A tryptophan on one strand of the target, a TonB C-terminal domain-containing protein, offered a broad aromatic surface in a site edged by charged loops. The binder was an antibody Fv. None of its versions was made or assayed, so every structure and binding effect here is a prediction.

Target sequence: MTKVRFGSPFVMTACLLAACSTRTTLKPNPQPRTSYEMLVPKGTPSYVLTPGETAVKPEPDRQVAPIYPPSLVRPGAASVIVVARLVMDKGGRVTAVYPVSNTDKGPDHALFEAAVVQAAMQWAFTPLWMEKPESDGTYELTSKPFSLWYAFHFKVVDGKPIVETIKR

Starting Fv: VH: EVQLVESGAEVKKPGSSVKVSCKASGGTFSIQYFSWVRQAPGQGLEWMGRILPISGTTRYAQKFQGRVTITADESTSTAYMELSSLRSEDTAVYYCARRLISRSSSILIYWGQGTTVTVSS VL: QSALTQPASVSGSLGQSVTISCTGTSSDIGGGYGVSWYQQHPGKAPNLMIYDTTRPSGVSNRFSGSKSGNTASLTISGLQAEDEADYYCSSTVEGYTYVFGGGTKLTVL

Computed backbone of the complex, before any changes:
């Protein structure tokens, strides 16, 4: 049973109620931020070009930023980096995302990895085109599946504190 | 040689929709960008949007966003442009065009013959 | 409308040279992917004449393209009657998208 204390006439003096009803507090306003960048690891395999053939570098066509896991947003949260390999088909659509797993970073890291997968599976690039000029002025054109590496950055910055007025 | 053959002329009423087709010959339909460009009588060229058929990804000019839908059917090597809520100012010749892929530029080199769409009551 | 500005018309006599200008911004011409030029005869689809400064195979060497700052130019030397047509510049912007100029009617006198 919850004990409810009634404000007696003695406790409900206007001075006490006025004092309790005008209080302002400042609450933290942590602001999550995400960003990403392409990585070029050493020793990345390359397709062998036939004589006269050139490759056209894929470019991003659609990129959706990962959503910072809401349950992990807090003032002073440490920055997190998730490195992932994105696998693209012949059309440049992402068909798989493989985060570099790191169990040493604790269970919360899996939430950042899941956010990366959810976002990056929505990405698309222009195709990796292989083109070769023909003698009739046309082009022999093909495309290949490919992989790219990305680093995804998660951080929290301090926003403007939230002003809250409460009554007692 | 690449050829783009568009569907025949159409007469439409205001408020209706039109869907123009563009059948491509040649072996690279799925991995090439296809654009739609229109030209009203006595007016200039106006880019409407483009598609990459294999992925279905599209971009539209802001003027047409919300009224134009560009699609592609890889099995028939055919691109489509549908324009809804037609008005008299949509009376125009509608061209499909395919880009030439090159390292340094993106250009529209292969053009369909154009499809005349007339919007009148 | 178009962000690329062309004169509405130009004229020249047989055998002379004319230049058609196309003015834009640093994002489309000055620092962009380059400018393409198209020729269109009445009732016909546009035909590519120049991309950036390169002339496609089959286009007469009387046609040349140049760029200075935010202005691209198409020069037609040795004007012939068949050069009478509409000419459009275009620029490719991010994402394999395009913008066209308003067009220039060339009259051969």
């Amino acid at each position: 049973m919850t004990k409810v204390r009634f404000g007696s006439p003695f406790v409900m003096t206007a001075c006490l109620l006025a004092a309790c009803s005008t209080r302002t507090t400042l609450k933290p306003n942590p602001q999550p931020r995400t960003s990403y960048e392409m990585l070029v690891p050493k020793g990345t395999p390359s397709y062998v070009l036939t004589p006269g053939e050139t490759a056209v570098k894929p470019e991003p066509d659609r990129q959706v930023a990962p959503i910072y896991p809401p349950s992990l947003v807090r003032p002073g949260a440490a920055s997190v980096i998730v490195v992932a390999r994105l696998v693209m088909d012949k059309g440049g659509r992402v068909t798989a995302v493989y985060p570099v797993s790191n169990t040493d970073k604790g269970p919360d890291h899996a939430l950042f990895e899941a956010a990366v997968v959810q976002a990056a599976m929505q990405w698309a690039f222009t195709p990796l085109w292989m083109e070769k000029p023909e003698s009739d002025g046309t082009y022999e054109l093909t495309s290949k599946p490919f992989s790219l590496w990305y680093a995804f950055h998660f951080k929290v910055v301090d926003g403007k504190p939230i002003v809250e007025t409460i009554k007692r | 040689e690449v050829q783009l053959v568009e569907s025949g002329a159409e007469v439409k009423k205001p408020g209706s929709s039109v869907k123009v087709s563009c059948k491509a010959s040649g072996g690279t339909f799925s991995i090439q960008y296809f654009s739609w460009v229109r030209q009203a009588p006595g007016q200039g060229l106006e880019w409407m949007g483009r598609i990459l058929p294999i992925s279905g990804t599209t971009r539209y000019a802001q003027k047409f966003q919300g009224r134009v839908t560009i699609t592609a059917d890889e099995s028939t090597s055919t691109a489509y442009m549908e324009l809804s809520s037609l008005r008299s100012e949509d009376t125009a010749v509608y061209y499909c065009a395919r880009r030439l892929i090159s390292r340094s530029s993106s250009i529209l080199i292969y053009w369909g013959q154009g499809t005349t769409v007339t919007v009148s009551s | 409308q178009s962000a690329l500005t062309q004169p509405a018309s130009v004229s020249g006599s047989l055998g002379q040279s004319v230049t058609i200008s196309c003015t834009g911004t640093s994002s489309d011409i000055g620092g962009g992917y380059g400018v393409s030029w198209y020729q269109q005869h009445p009732g016909k689809a546009p035909n590519l004449m120049i991309y950036d400064t390169t002339r496609p195979s089959g286009v007469s060497n009387r046609f040349s393209g140049s760029k200075s700052g935010n202005t691209a130019s198409l020069t037609i030397s040795g004007l012939q009657a068949e050069d009478e047509a509409d000419y459009y510049c275009s620029s490719t912007v991010e994402g394999y998208t395009y913008v066209f100029g308003g067009g220039t009617k060339l009259t051969v006198l």

Heavy- and light-chain residues carry the prefixes H: and L:, and target residues have none. Numbering runs sequentially along each chain and follows no antibody scheme. In the starting model, H:Ile31, H:Tyr33, H:Ile101 and L:Tyr96 gathered around that tryptophan, Trp129, while H:Arg50 and H:Arg59 formed salt bridges with Asp61. Each variant was built on, and compared with, the best design so far, called the incumbent.

The H:I31D variant was predicted to bind less tightly than the starting design. In CDR-H1, H:Ile31 had lain against Leu141, Thr142 and Ser143 and made a backbone hydrogen bond to Trp129. The aspartate version gave no reliable pose, but a charge would plausibly be costly to bury beside Leu141.

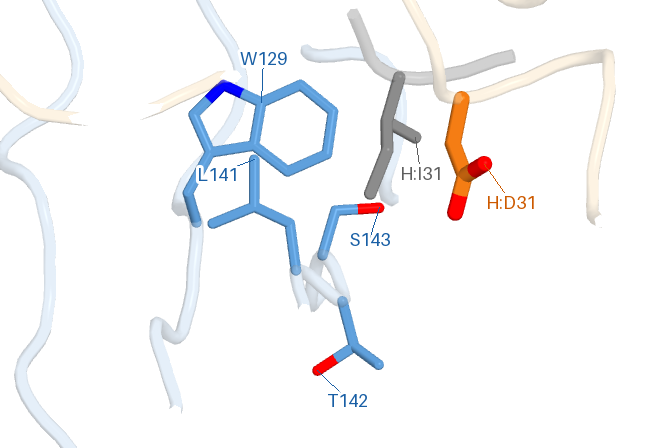
H:I31D beside Trp129, Leu141, Thr142 and Ser143, with the old side chain gray, the new one orange and target residues blue. Throughout, dashed lines are the polar contacts of just the one model drawn; the discussion ignores those that don't recur across predictions.

The replacement H:T28Y diminished predicted binding. H:Thr28, also in CDR-H1, had only grazed Leu141. The variant could not be placed with confidence, so the contacts left unexplained why a large ring did worse at this edge of the interface.

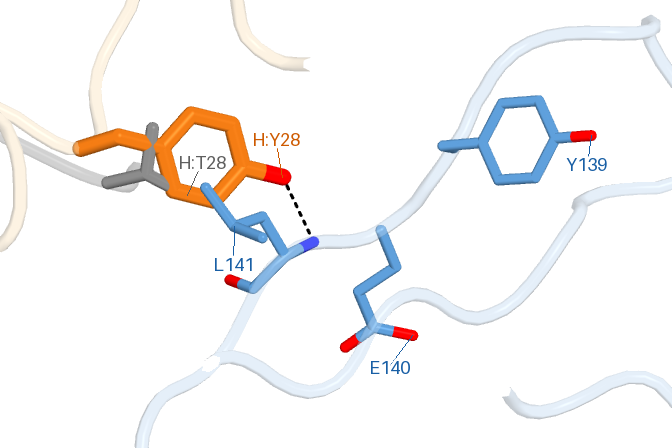
H:T28Y with the target's Tyr139, Glu140 and Leu141.

The computed verdict on H:T57I together with H:Y110L was improved binding. In CDR-H2, H:Thr57 had hydrogen-bonded to Asp61, whereas isoleucine rested against Arg62 and Ala124, trading a polar bond for nonpolar contact. In CDR-H3, H:Tyr110 had brushed Thr138, and the leucine made no lasting contact. Neither replacement could be credited alone, and both entered the new incumbent.

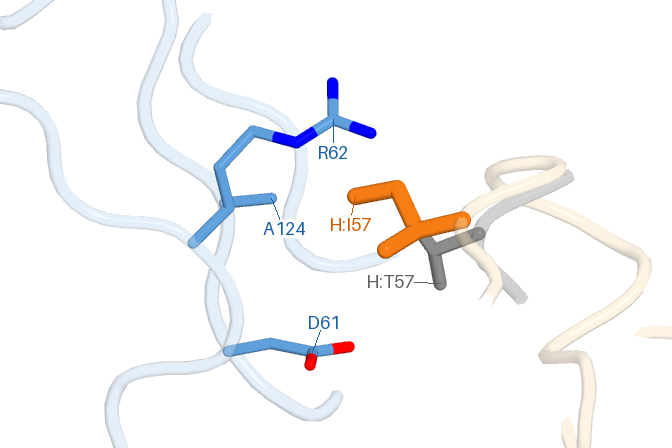
H:T57I near Asp61, Arg62 and Ala124.

With H:T28I and H:S55Q, the binder was predicted to hold the target far less firmly. H:Thr28 had been at the fringe of Leu141, and H:Ser55 in CDR-H2 had leaned on Arg93. No trustworthy pose emerged to show whether the longer glutamine, the nonpolar isoleucine or both were responsible.

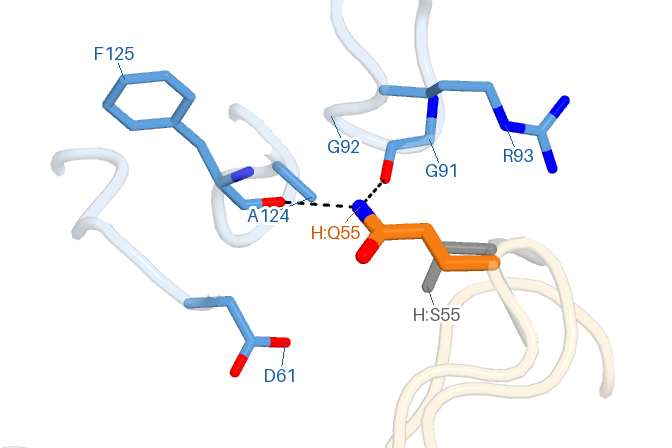
H:S55Q among Asp61, Gly91, Arg93 and Ala124.

The H:I31Y variant formed a much weaker modelled complex than the incumbent. Isoleucine had fitted along Leu141, Thr142 and Ser143 while the backbone bonded to Trp129. A rigid aromatic ring may have been too bulky for that space, although there was no dependable structure to confirm it.

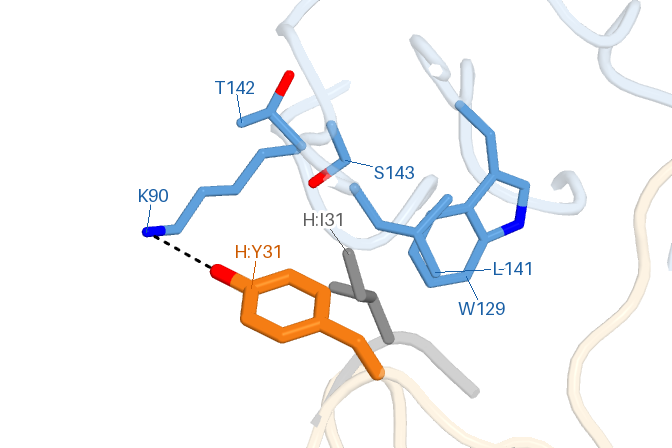
H:I31Y with Lys90, Trp129 and Leu141 to Ser143.

For H:I31M, computed binding was reduced. Methionine touched Trp129, Thr142 and Ser143 but gave up isoleucine's contact with Leu141 and the backbone hydrogen bond to Trp129. H:Tyr33 also came away from Trp129, though H:Ser55 gained a backbone bond to Arg93. Hydrophobicity alone seemed insufficient here, since a flexible, unbranched chain did not reproduce isoleucine's fit.

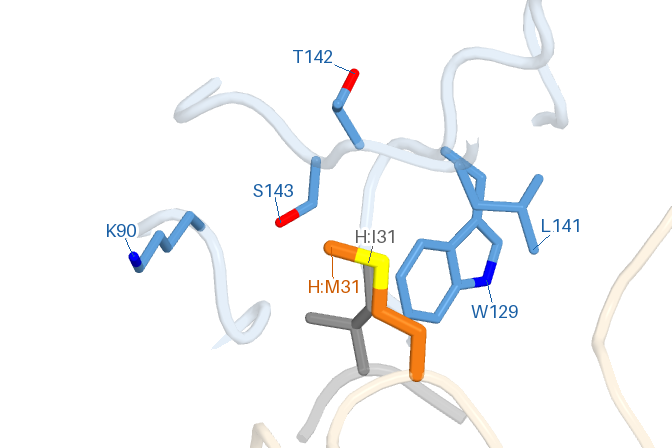
H:I31M beside Trp129, Leu141, Thr142 and Ser143.

The prediction for H:I57G was worse binding. H:Ile57 had rested on Arg62 and Ala124, and glycine has no side chain to offer them. The pose was uncertain, but lost surface and a more flexible backbone were both plausible causes.

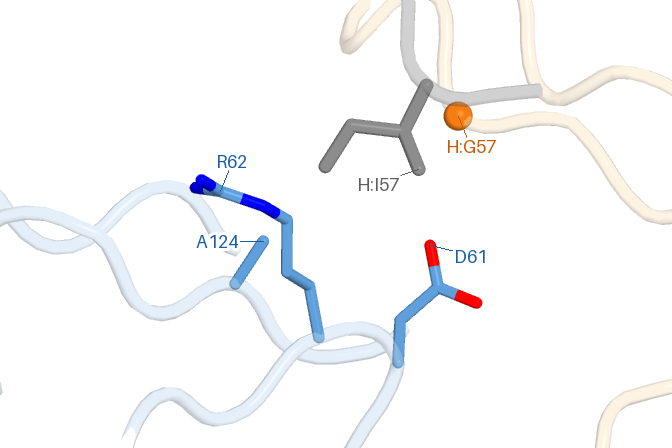
H:I57G with the target's Asp61, Arg62 and Ala124.

With H:I31V, the binder was expected to grip the target less firmly. Valine kept the backbone hydrogen bond to Trp129 and the contact with Leu141 but no longer reached Thr142 or Ser143. It branches as isoleucine does and is one carbon shorter, which suggested that reach mattered as well as shape.

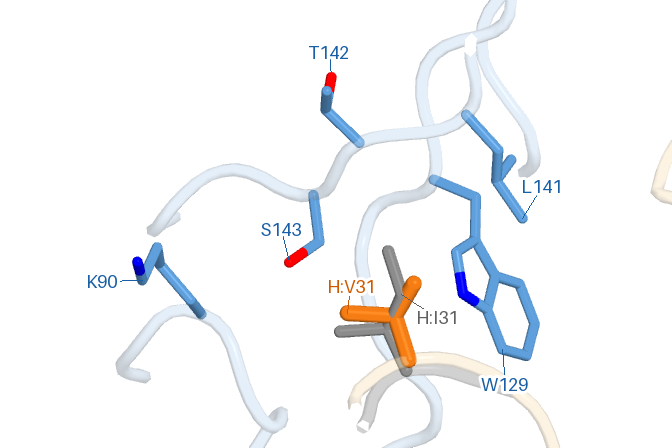
H:I31V near Trp129 and Leu141 to Ser143.

The H:S106R variant was predicted to bind more tightly than the incumbent. H:Ser106 in CDR-H3 had made no persistent contact, whereas arginine formed a salt bridge with Glu59, and H:Arg99 also settled against Trp129. A long, positively charged side chain could apparently reach an acidic loop that serine could not. The replacement was carried forward.

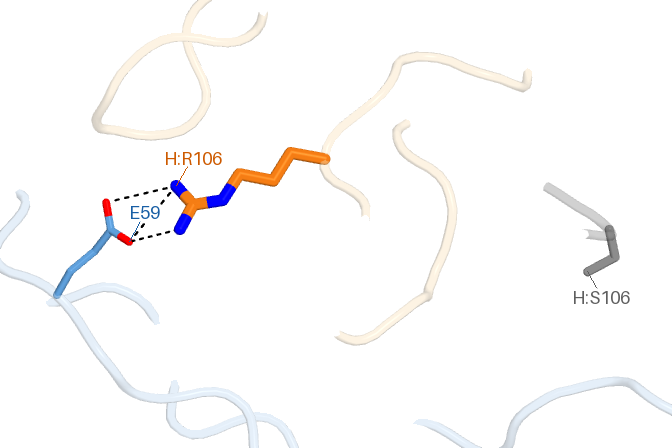
H:S106R and Glu59, with the old binder laid onto the new pose.

The replacement H:I54L enhanced predicted binding and joined the incumbent. In CDR-H2, isoleucine had touched Lys90 and Gly91, while leucine touched only Gly91. Around it, H:Ile31 and H:Leu52 came to lie against Trp129, and H:Ser55 shifted its packing from Arg93 to Gly91. H:Ile31 lost its backbone bond to Trp129 and its contact with Thr142. Moving the side chain's branch point may have let the neighbours close around the tryptophan.

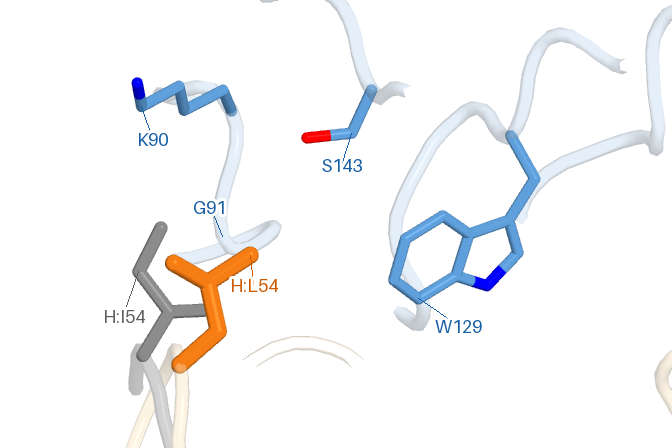
H:I54L among Lys90, Gly91, Trp129 and Ser143.

The computed verdict on H:L54W was weaker binding. Where leucine had met only Gly91, tryptophan spread over Asp89, Lys90 and Gly91 and hydrogen-bonded to Asp89. H:Ile31 regained its backbone bond, and H:Tyr33 bonded to Asp61. However, H:Leu52 left Trp129, H:Ser55 left Gly91 and H:Ile57 left Arg93. The large ring's gains seemed to come at the expense of the rest of CDR-H2.

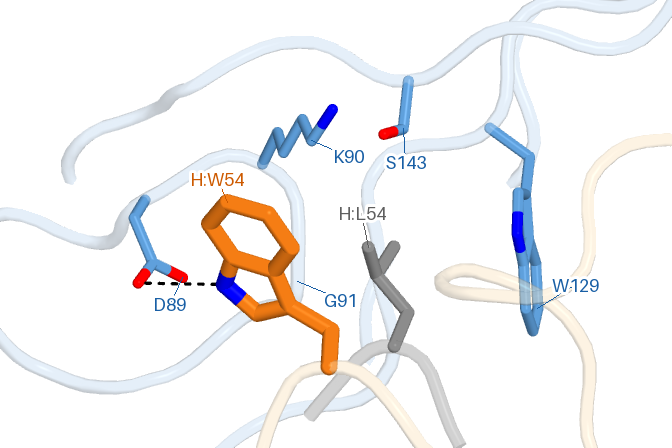
H:L54W with Asp89, Lys90, Gly91 and Trp129.

With H:I31L and H:S55I, the modelled binder held the target far less firmly. H:Leu31 kept Leu141 and added Thr142, but met Trp129 through a backbone bond in place of isoleucine's packing. H:Ile55 retained serine's contacts and also pressed on Arg93. Elsewhere, H:Arg59 gained a bond to the Asp61 backbone, H:Leu52 lost Trp129, and H:Ile57 lost Arg93 and Ala124. These losses may explain the drop, which could not be assigned to either replacement alone.

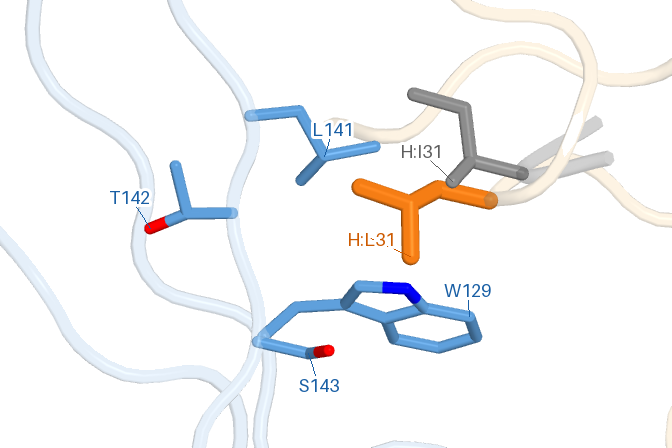
H:I31L beside Trp129, Leu141, Thr142 and Ser143.

The variant combining H:Y33F and H:S55I was predicted to bind less tightly than the incumbent. In CDR-H1, phenylalanine stayed on Trp129, as tyrosine had, and added Thr126. H:Ile55 lay against Gly91 and Arg93 but lacked serine's backbone bond to Arg93. Despite added contacts from H:Ile31 and H:Gln32, H:Leu52 again lost Trp129, and H:Ile57 again lost Arg93 and Ala124. That repetition hinted that bulk at H:55 unsettled the loop, though H:S55I was never tried alone.

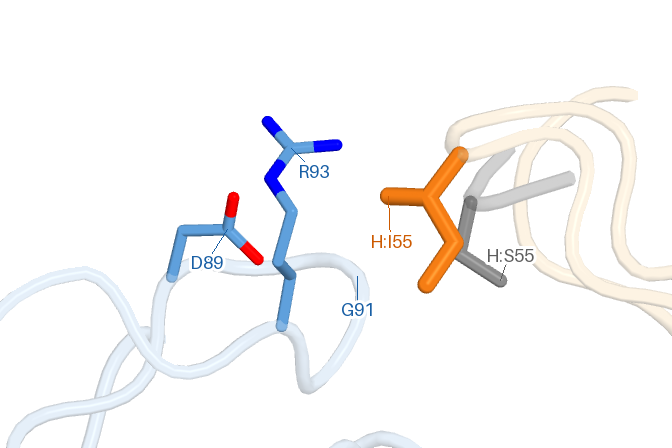
H:S55I near Asp89, Gly91 and Arg93.

For H:R99K paired with L:G95S, computed binding diminished. H:Arg99 in CDR-H3 had by then only skimmed Trp129 and Leu141, and lysine made no stable contact. In CDR-L3, serine kept glycine's backbone bond to Glu59 and added a bond to the Pro60 backbone. H:Arg103 and H:Ser104 engaged Glu131, but L:Tyr33 no longer rested on Glu59, nor L:Tyr96 on Trp129. The new hydrogen bonds may not have repaid that lost aromatic packing, and the share of each replacement remained unknown.

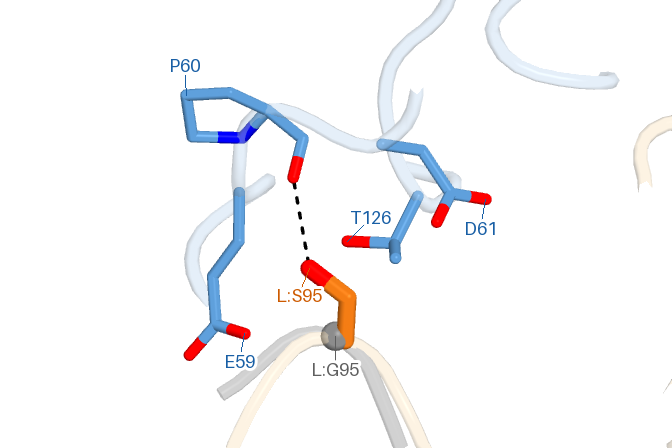
L:G95S with Glu59, Pro60, Asp61 and Thr126.

The prediction for H:L52H was poorer binding. Leucine in CDR-H2 had spanned Pro127 and Trp129, whereas histidine touched Pro127 and Gly91. H:Ile31 exchanged its packing on Trp129 for a backbone bond, H:Leu54 lost Gly91, and H:Arg59 no longer lay against Asp61. A flat, polar ring probably suited the nonpolar proline and tryptophan surfaces less well than leucine did.

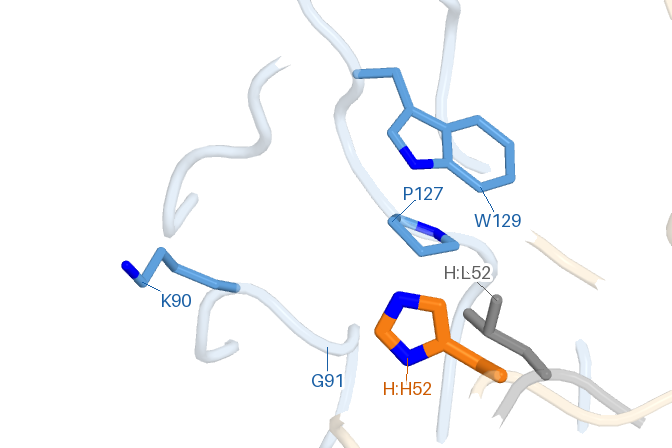
H:L52H among Lys90, Gly91, Pro127 and Trp129.

With H:I57T, the binder was predicted to hold the target about as firmly as before, and the incumbent kept isoleucine. That side chain had been touching Asp61, Arg93 and Ala124, while threonine restored the original hydrogen bond to Asp61. CDR-H3 gained contacts with Glu131 as L:Tyr33 and L:Tyr96 lost packing on Glu59 and Trp129, respectively. Either branched residue seemed serviceable in this background, a further reason not to credit the earlier paired gain to H:T57I alone.

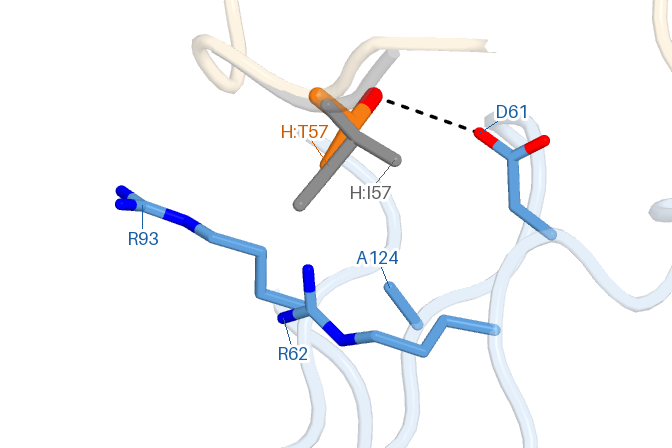
H:I57T near Asp61, Arg62, Arg93 and Ala124.

The H:L54E variant formed a weaker modelled complex than the incumbent. Glutamate kept leucine's contact with Gly91 and reached Lys90, but formed no salt bridge with it. H:Ile31 recovered its earlier contacts, while H:Leu52 left Trp129, H:Arg59 lost packing on Asp61 and L:Tyr33 lost a hydrogen bond to Glu59. Of the residues tried at H:54, only leucine came with H:Leu52 on Trp129, which may explain its advantage.

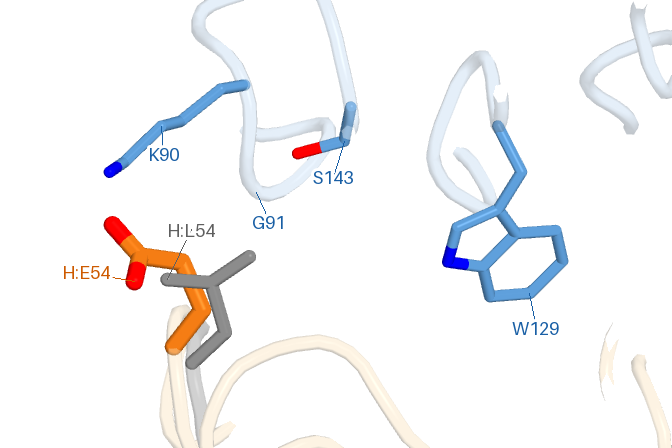
H:L54E with Lys90, Gly91, Trp129 and Ser143.

The best design overall carried H:I54L, H:T57I, H:S106R and H:Y110L. It was predicted to bind far better than the start, and its interface was modelled with moderate confidence.

Final Fv: VH: EVQLVESGAEVKKPGSSVKVSCKASGGTFSIQYFSWVRQAPGQGLEWMGRILPLSGITRYAQKFQGRVTITADESTSTAYMELSSLRSEDTAVYYCARRLISRSSRILILWGQGTTVTVSS VL: QSALTQPASVSGSLGQSVTISCTGTSSDIGGGYGVSWYQQHPGKAPNLMIYDTTRPSGVSNRFSGSKSGNTASLTISGLQAEDEADYYCSSTVEGYTYVFGGGTKLTVL

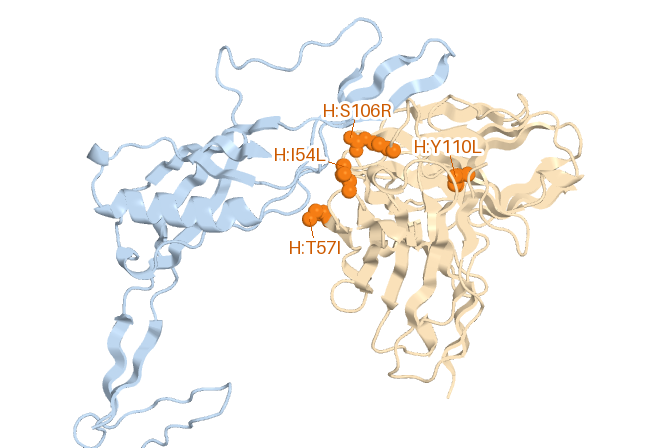
The final complex, with the target pale blue, the binder pale orange and the side chains that differ from the start as orange spheres.

The predictions favored a binder that surrounded Trp129 with nonpolar and aromatic side chains: H:Ile31, H:Tyr33, H:Leu52 and L:Tyr96. Shape counted, as isoleucine at H:31 outranked shorter, unbranched, aromatic and acidic alternatives. Along Gly91 and Arg93, they favored leucine at H:54 and retained a small serine at H:55, while H:57 accepted isoleucine or threonine. The acidic loop was matched by positive charge, with H:Arg50 and H:Arg59 on Asp61 and H:Arg106 on Glu59. L:Tyr33 and L:Gly95 added hydrogen bonds to Glu59, and H:Arg103 held Tyr139.

The predictions argued against tyrosine at H:28, histidine at H:52, tryptophan or glutamate at H:54 and glycine at H:57. Larger residues at H:55 also fared poorly, though only paired replacements tested them. Above all, they disfavored new contacts that came with H:Leu52 pulling away from Trp129.